# Nanobody substitutions at the surface of a YraN family protein

The target is a YraN family protein from Rhodanobacteraceae.

Target sequence: MRAAGALFEQRACAELQRAGLKLLDRNYTTRYGEIDLVMLDRDTVAFVEVRHRLTNSHGHAATTVTASKQRKLVQTAELWLATHPYYGNHPCRFDVVSYDGPVDRAEMAWWKQAFDAM

Starting nanobody binder, numbered sequentially along the chain: QVQLVESGGGLAKPGGSLRLSCVATGTISNIFSTGWYRQAPGKDRELVAEIYRLGSKNYADSVKGRFTISRDDAKNAVYLQMSDLKSEDTAVYYCNIKGVSAGSPDGDFEDYWGQGTRVTVSS

Folding the sequences together gives this model.
Amino acid sequence: MRAAGALFEQRACAELQRAGLKLLDRNYTTRYGEIDLVMLDRDTVAFVEVRHRLTNSHGHAATTVTASKQRKLVQTAELWLATHPYYGNHPCRFDVVSYDGPVDRAEMAWWKQAFDAM
Amino acid sequence: QVQLVESGGGLAKPGGSLRLSCVATGTISNIFSTGWYRQAPGKDRELVAEIYRLGSKNYADSVKGRFTISRDDAKNAVYLQMSDLKSEDTAVYYCNIKGVSAGSPDGDFEDYWGQGTRVTVSS
């Protein structure tokens, strides 16, 4: 299922756009890591990690991003802000969009501010 | 054009504390990080601590738990609180700003350096 990650990224982008967010960038890749989606929510830049699990995991584990992954996401976001100076002074946050279950019926959850940069 | 001025260095005893300050003047766009490096005699310059635009921090393993970096954006200042000082902390400490070069989407850095402030830890 190599394409499943791209499908869920496309779904997440569409759902966030329906919620009024604007796409700024996607699949932003650096030497520090990668960010699936960069979205604008009014004046706030949201750096979005999209996750999928075939087996339903309930509770906190489904939304938890490891400390190592969090550090990579933050470093990558810092570089994005440095290379996009218009957004450099905008508030920002880190979101997780999770999909649990088989590709054709996965349940979506959107966790705003899932972790802090600090 | 850009000037970084360090202060706060000096002599300390083992177990003591010092607080380094660095004030930046001039204009640097697209700042990636601000921080401190040090160079001991006969050694290469090494990272001590840095703070990124979003407030996340990175420390060398040798100083974790003993040093704290902070900044004051209104004063264009960055600080290094050094506690539990050890003789191996003896070095010249340099303030650093990493800017992202114009036309560099992959994050090639331009480093800006201060003149350094000496810290000596001896009994």

Every structure described here, and every gain, loss or lack of change, is a computational estimate rather than a measurement.

## CDR1 and CDR2 along the target helix

Trial 1. Is G55A predicted to weaken or strengthen the binder's association with the target?

Prediction: It does neither. G55 in CDR2 only grazes target E78 and M118, and alanine does the same. There seems to be room for a methyl group but little for it to grip. The starting design remains the template, the best design so far and the basis of the next trial.

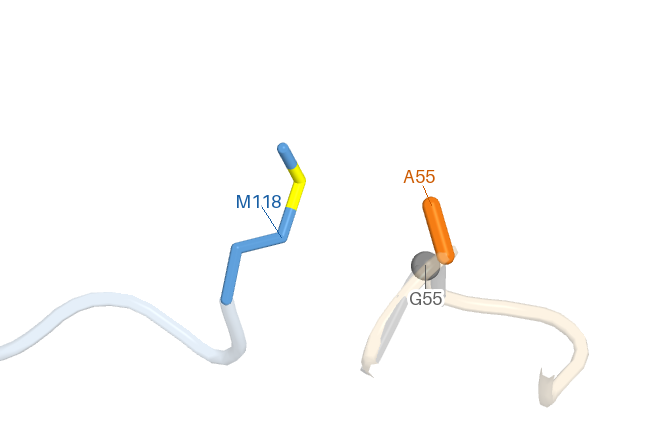
G55A near target M118, with the old side chain in gray, the new one in orange and target residues in blue. These views use one predicted model apiece and draw its polar contacts as dashes; the text follows the consensus of the predictions, so the two can differ.

Trial 2. If F32L goes into the binder, is the modelled complex more or less stable?

Prediction: More stable. F32 in CDR1 lies against target Y32, E78 and L79. Leucine keeps only the E78 contact in this model, and binder G107 loses its backbone hydrogen bond to target R31. A smaller hydrophobic side chain may fit the helix more comfortably, but the contacts alone do not explain the gain. F32L joins the template.

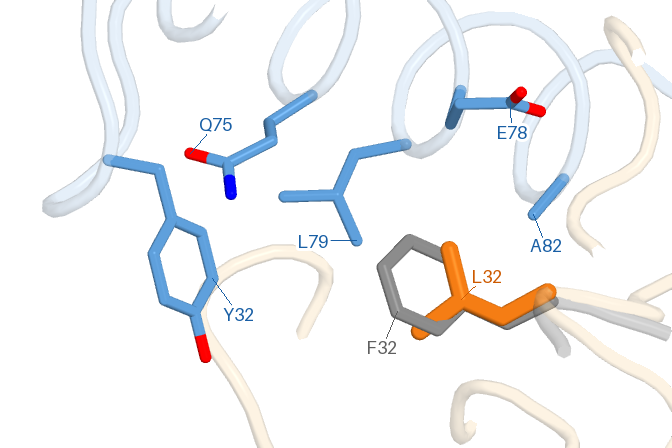
F32L with target Y32, Q75, E78, L79 and A82.

Trial 3. Is the N30A variant expected to bind more tightly than the template?

Prediction: No, much less tightly. N30 in CDR1 only brushes target A82 and P85, yet with alanine the binder cannot be placed reliably on the target. Such light contact does not account for so large a loss, though the asparagine's amide may help shape the loop. N30 stays.

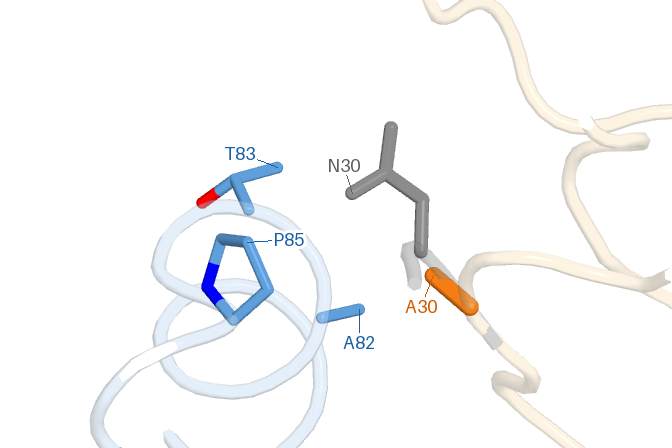
N30A with target A82, T83 and P85.

## CDR3 and the edge of CDR2

Trial 4. What does S56T+G107L do to the computed interaction with the target?

Prediction: It tightens the interaction greatly. In CDR2, S56 lightly touches target E78 and M118, and threonine adds only a glancing contact with V74. In CDR3, G107 skims target R31, whereas leucine nestles against target T30, Y32 and L79 and makes a backbone hydrogen bond to R31. Binder F109 also settles onto target Y32 and L79, while binder L54 loses its packing against target A117.

The leucine plausibly covers a nonpolar patch that glycine leaves open, but neither substitution is tested alone, so the gain belongs to the pair. Both are carried forward.

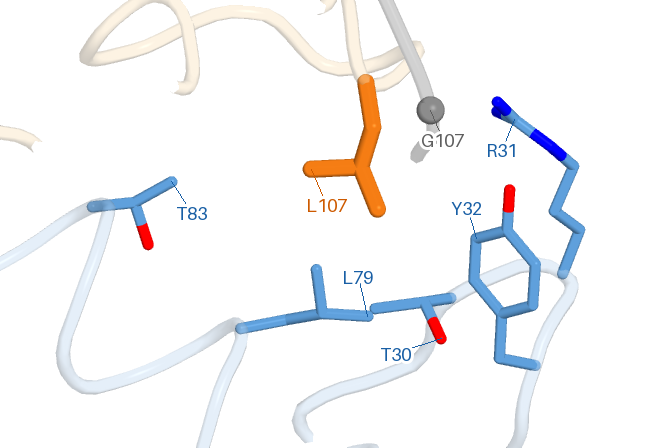
G107L with target T30, R31, Y32, L79 and T83.

Trial 5. What does G99T do to predicted affinity for the target?

Prediction: Raises it. Neither glycine nor threonine at this CDR3 position keeps a steady contact with the target, so the effect is probably indirect, perhaps through a stiffer loop. Binder R53 gains a hydrogen bond to the backbone of target H90, and binder L54 and V100 come to rest on target A117 and L79, respectively. Packing is lost between binder S29 and target P85, and between binder R53 and target L81 and G88. G99T enters the template.

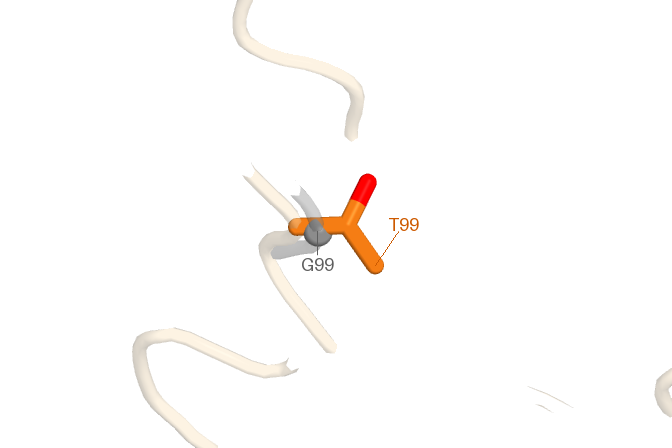
G99T, with no target residue close enough to be drawn.

## The CDR2 tip and the hydrophobic patch

Trial 6. Does L54R weaken or strengthen the modelled association?

Prediction: Weakens it greatly. L54 in CDR2 sits against target E78, L81, C92, F94 and A117, with a backbone hydrogen bond to E78. Arginine keeps that bond and the L81 contact but leaves C92, F94 and A117, instead touching target M118 and hydrogen bonding to the backbones of G88 and H90.

Nearby, binder Y52 gains a hydrogen bond to target Q75, and binder R53 trades its bonds to target E78 and H90 for one to N89. The new polar contacts apparently cannot make up for uncovering a hydrophobic patch. The template keeps L54.

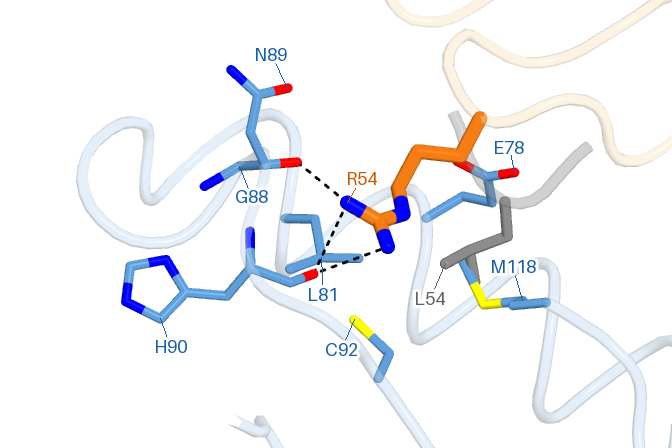
L54R with target E78, L81, G88, N89, H90, C92 and M118.

## The CDR3 rim and the aromatic contacts

Trial 7. With A102Q in the binder, is the complex predicted to be more or less stable?

Prediction: About equally stable. Alanine and glutamine alike make only marginal contact with target T83, which suggests an exposed CDR3 position. Binder R53 loses its bond to target H90, and binder D106 and L107 lose their packing against target R31 and Y32, respectively, at no evident cost. The substitution is not kept.

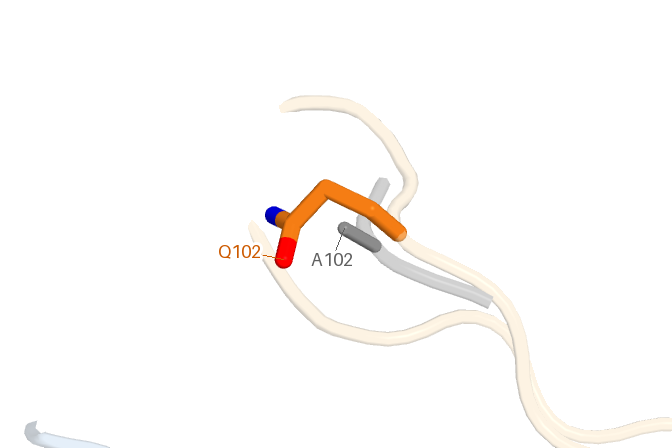
A102Q, with no target residue near enough to appear.

Trial 8. Is the Y52D+F109W variant computed to bind more tightly than the template?

Prediction: No, far less tightly. In the template, binder Y52 leans on target E78, and binder F109 on target Y32 and L79. The variant has no dependable bound position, so its contacts are unknown. Aspartate could repel E78, and tryptophan could be too bulky, but the two effects cannot be separated. Neither substitution is retained.

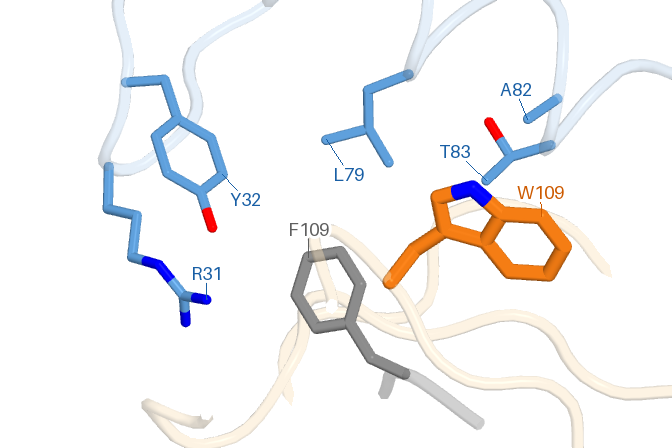
F109W with target R31, Y32, L79, A82 and T83.

## Around target E78

Trial 9. What does R53V do to the predicted interaction?

Prediction: Nothing notable; the interaction holds. R53 in CDR2 makes a backbone hydrogen bond to target E78 and also bonds to the backbones of target G88 and H90. Valine replaces these with packing against E78 and L81. Binder T56 gains a hydrogen bond to E78, while binder D106 stops packing against target R31. This looks like an even exchange, and the template keeps R53.

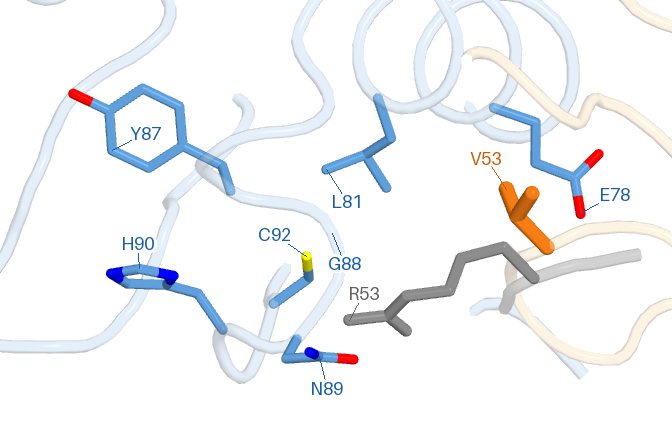
R53V with target E78, L81, Y87, G88, N89, H90 and C92.

Trial 10. What does Y52W do to computed affinity?

Prediction: Reduces it sharply. Binder Y52 rests on target E78, and tryptophan reaches Q75 as well. Elsewhere, the bond from binder R53 to target H90 disappears, as does the packing of binder D106 and L107 against target R31 and Y32. The same losses are harmless with A102Q, so they do not explain the drop. The larger ring may simply fit poorly beside the helix. Y52 stays.

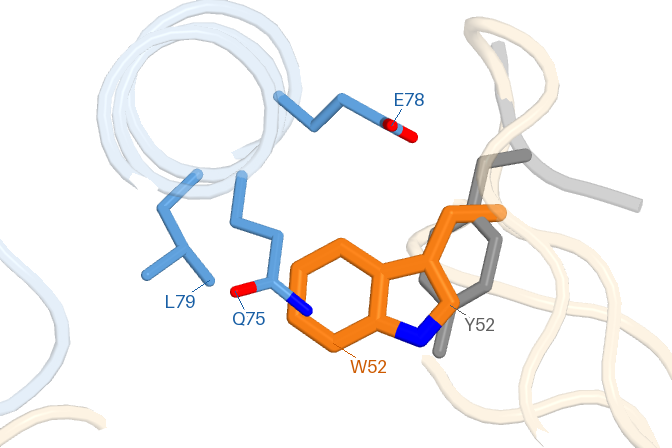
Y52W with target Q75, E78 and L79.

Trial 11. Is Y52F expected to weaken or strengthen the association?

Prediction: It does neither. Phenylalanine lies against target E78 as tyrosine does, and only the packing of binder D106 against target R31 is lost. The hydroxyl appears dispensable, and the contrast with tryptophan suggests that ring size matters more. The template is unchanged.

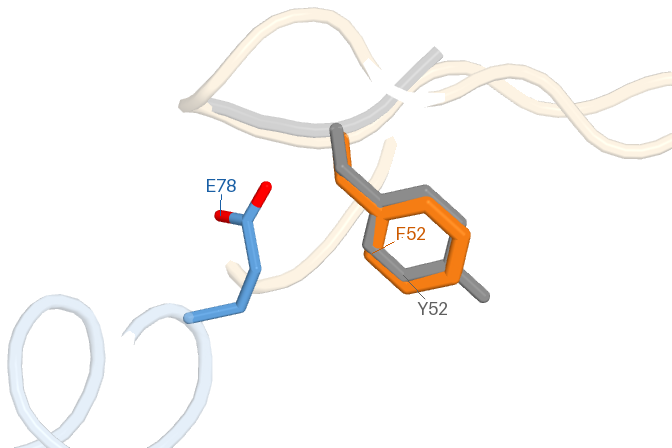
Y52F beside target E78.

Trial 12. If L32E goes into the binder, is the modelled complex more or less stable?

Prediction: Much less stable. In the current template, binder L32 fits against target E78, L79 and A82. With glutamate, no trustworthy arrangement of the complex emerges. A likely reason is that a negative charge lands beside E78, on an otherwise nonpolar surface. L32 is kept.

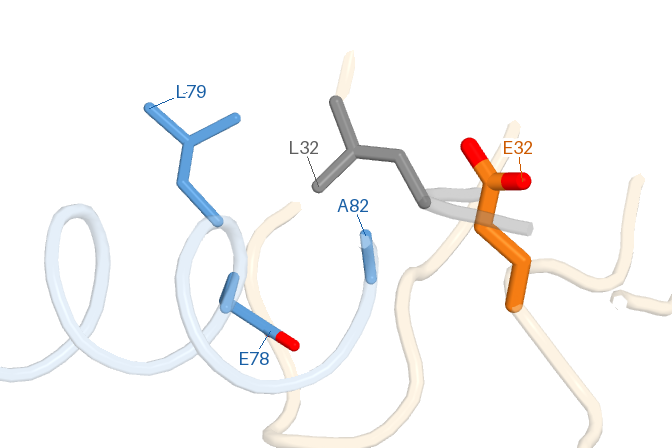
L32E with target E78, L79 and A82.

Trial 13. Is the L32M variant predicted to bind more tightly than the template?

Prediction: No, far less tightly. Where leucine meets target E78, L79 and A82, methionine leaves the binder's placement uncertain. Methionine is uncharged and hydrophobic, so hydrophobicity alone seems insufficient. Since phenylalanine also supports a bound complex in the starting design, the site may prefer a defined shape to a long, flexible chain. The template retains leucine.

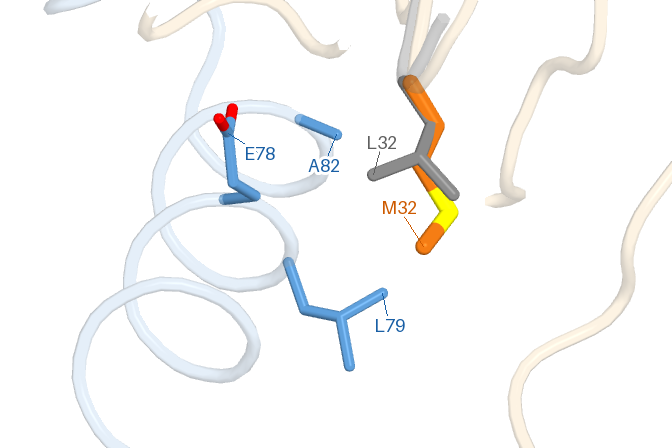
L32M with target E78, L79 and A82.

Trial 14. What does R53E do to the modelled interaction?

Prediction: It loosens the interaction greatly. Glutamate preserves the backbone hydrogen bond to target E78 but loses arginine's bonds to target G88 and H90, and binder D106 no longer packs against target R31. Valine gives these up too without harm, but it offers nonpolar packing in return. Glutamate offers none and probably suffers repulsion from E78. It is not carried forward.

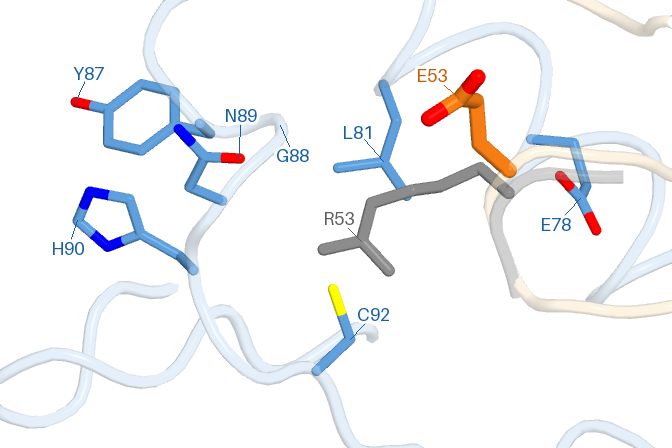
R53E with target E78, L81, Y87, G88, N89, H90 and C92.

## The loops around target L81, A82 and T83

Trial 15. What does N30Q+S101D+F109M do to predicted affinity?

Prediction: Reduces it greatly. Binder N30 only grazes target A82 and P85, while glutamine presses against A82. Binder S101 brushes target T83, but aspartate holds no lasting contact. Binder F109 covers target Y32 and L79, whereas methionine reaches only Y32.

Binder V100 also shifts from target L79 to A82, and binder A102 gains packing against target T83. Binder R53 gains target L81 but loses its bond to H90, and binder D106 loses its packing against target R31. Uncovering L79 may contribute to the loss, but no single substitution can be blamed. None is kept.

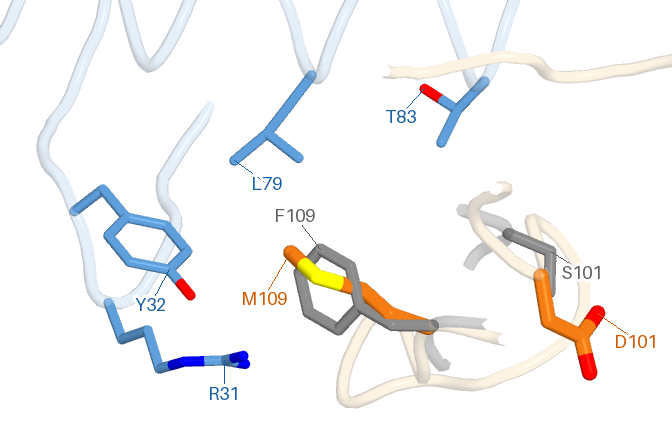
F109M and S101D with target R31, Y32, L79 and T83.

Trial 16. Does I31V+R53V+S101T weaken or strengthen the computed association?

Prediction: Strengthens it. Binder positions 31 and 101 touch target A82 and T83, respectively, only lightly both before and after. Binder V53 again exchanges arginine's hydrogen bonds for packing against target E78 and L81. Binder T56 gains a hydrogen bond to E78 and binder V100 adds target A82, while binder D106 loses its packing against target R31.

R53V alone is neutral on this template, so the gain appears to need at least one of the other two substitutions, perhaps through small adjustments of the loops. All three are kept.

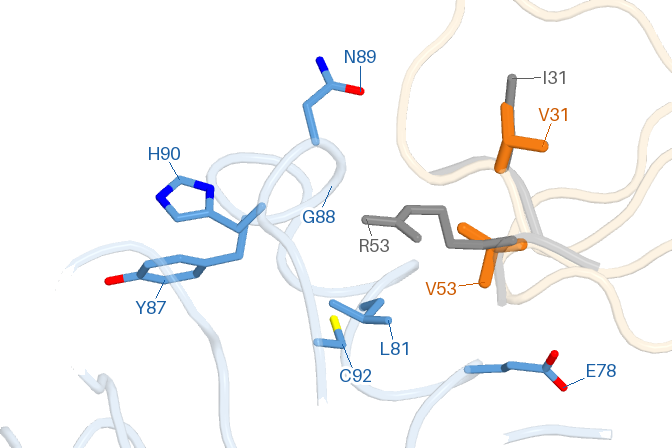
R53V and I31V with target E78, L81, Y87, G88, N89, H90 and C92.

## The whole interface

The best design overall carries I31V+F32L+R53V+S56T+G99T+S101T+G107L. It is predicted to bind far better than the starting nanobody, and its interface is modelled with confidence.

Final sequence: QVQLVESGGGLAKPGGSLRLSCVATGTISNVLSTGWYRQAPGKDRELVAEIYVLGTKNYADSVKGRFTISRDDAKNAVYLQMSDLKSEDTAVYYCNIKTVTAGSPDLDFEDYWGQGTRVTVSS

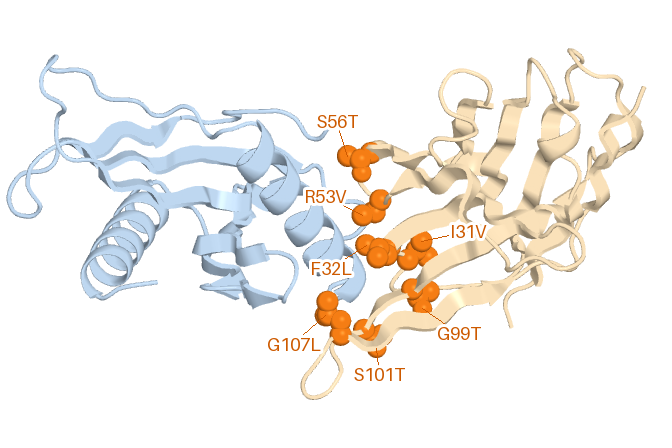
The final complex, with the target in pale blue, the binder in pale orange and the side chains that differ from the start as orange spheres.

The predictions favor a binder that surrounds the target helix from E78 to T83 with well-fitting nonpolar side chains. In CDR1, that means leucine at position 32, against target E78, L79 and A82, along with asparagine at 30, which hydrogen bonds to the A82 backbone in the final model.

In CDR2, they favor a single aromatic ring at 52 and leucine at 54, which reaches target L81, C92, F94 and A117. Position 53 accepts either arginine's hydrogen bonds or valine's packing, and with valine there, binder T56 hydrogen bonds to target E78.

In CDR3, hydrophobic V100, L107 and F109 converge on target L79, with the latter two also covering target Y32. Binder D106 forms a salt bridge with target R31 in the final model, and threonine at 99 seems to help without steadily touching the target.

The predictions disfavor glutamate at binder positions 32 and 53, arginine at 54, methionine at 32, tryptophan at 52 and alanine at 30, as well as the combinations Y52D+F109W and N30Q+S101D+F109M. On this surface, they favor a good match of shape and chemistry over simply adding contacts.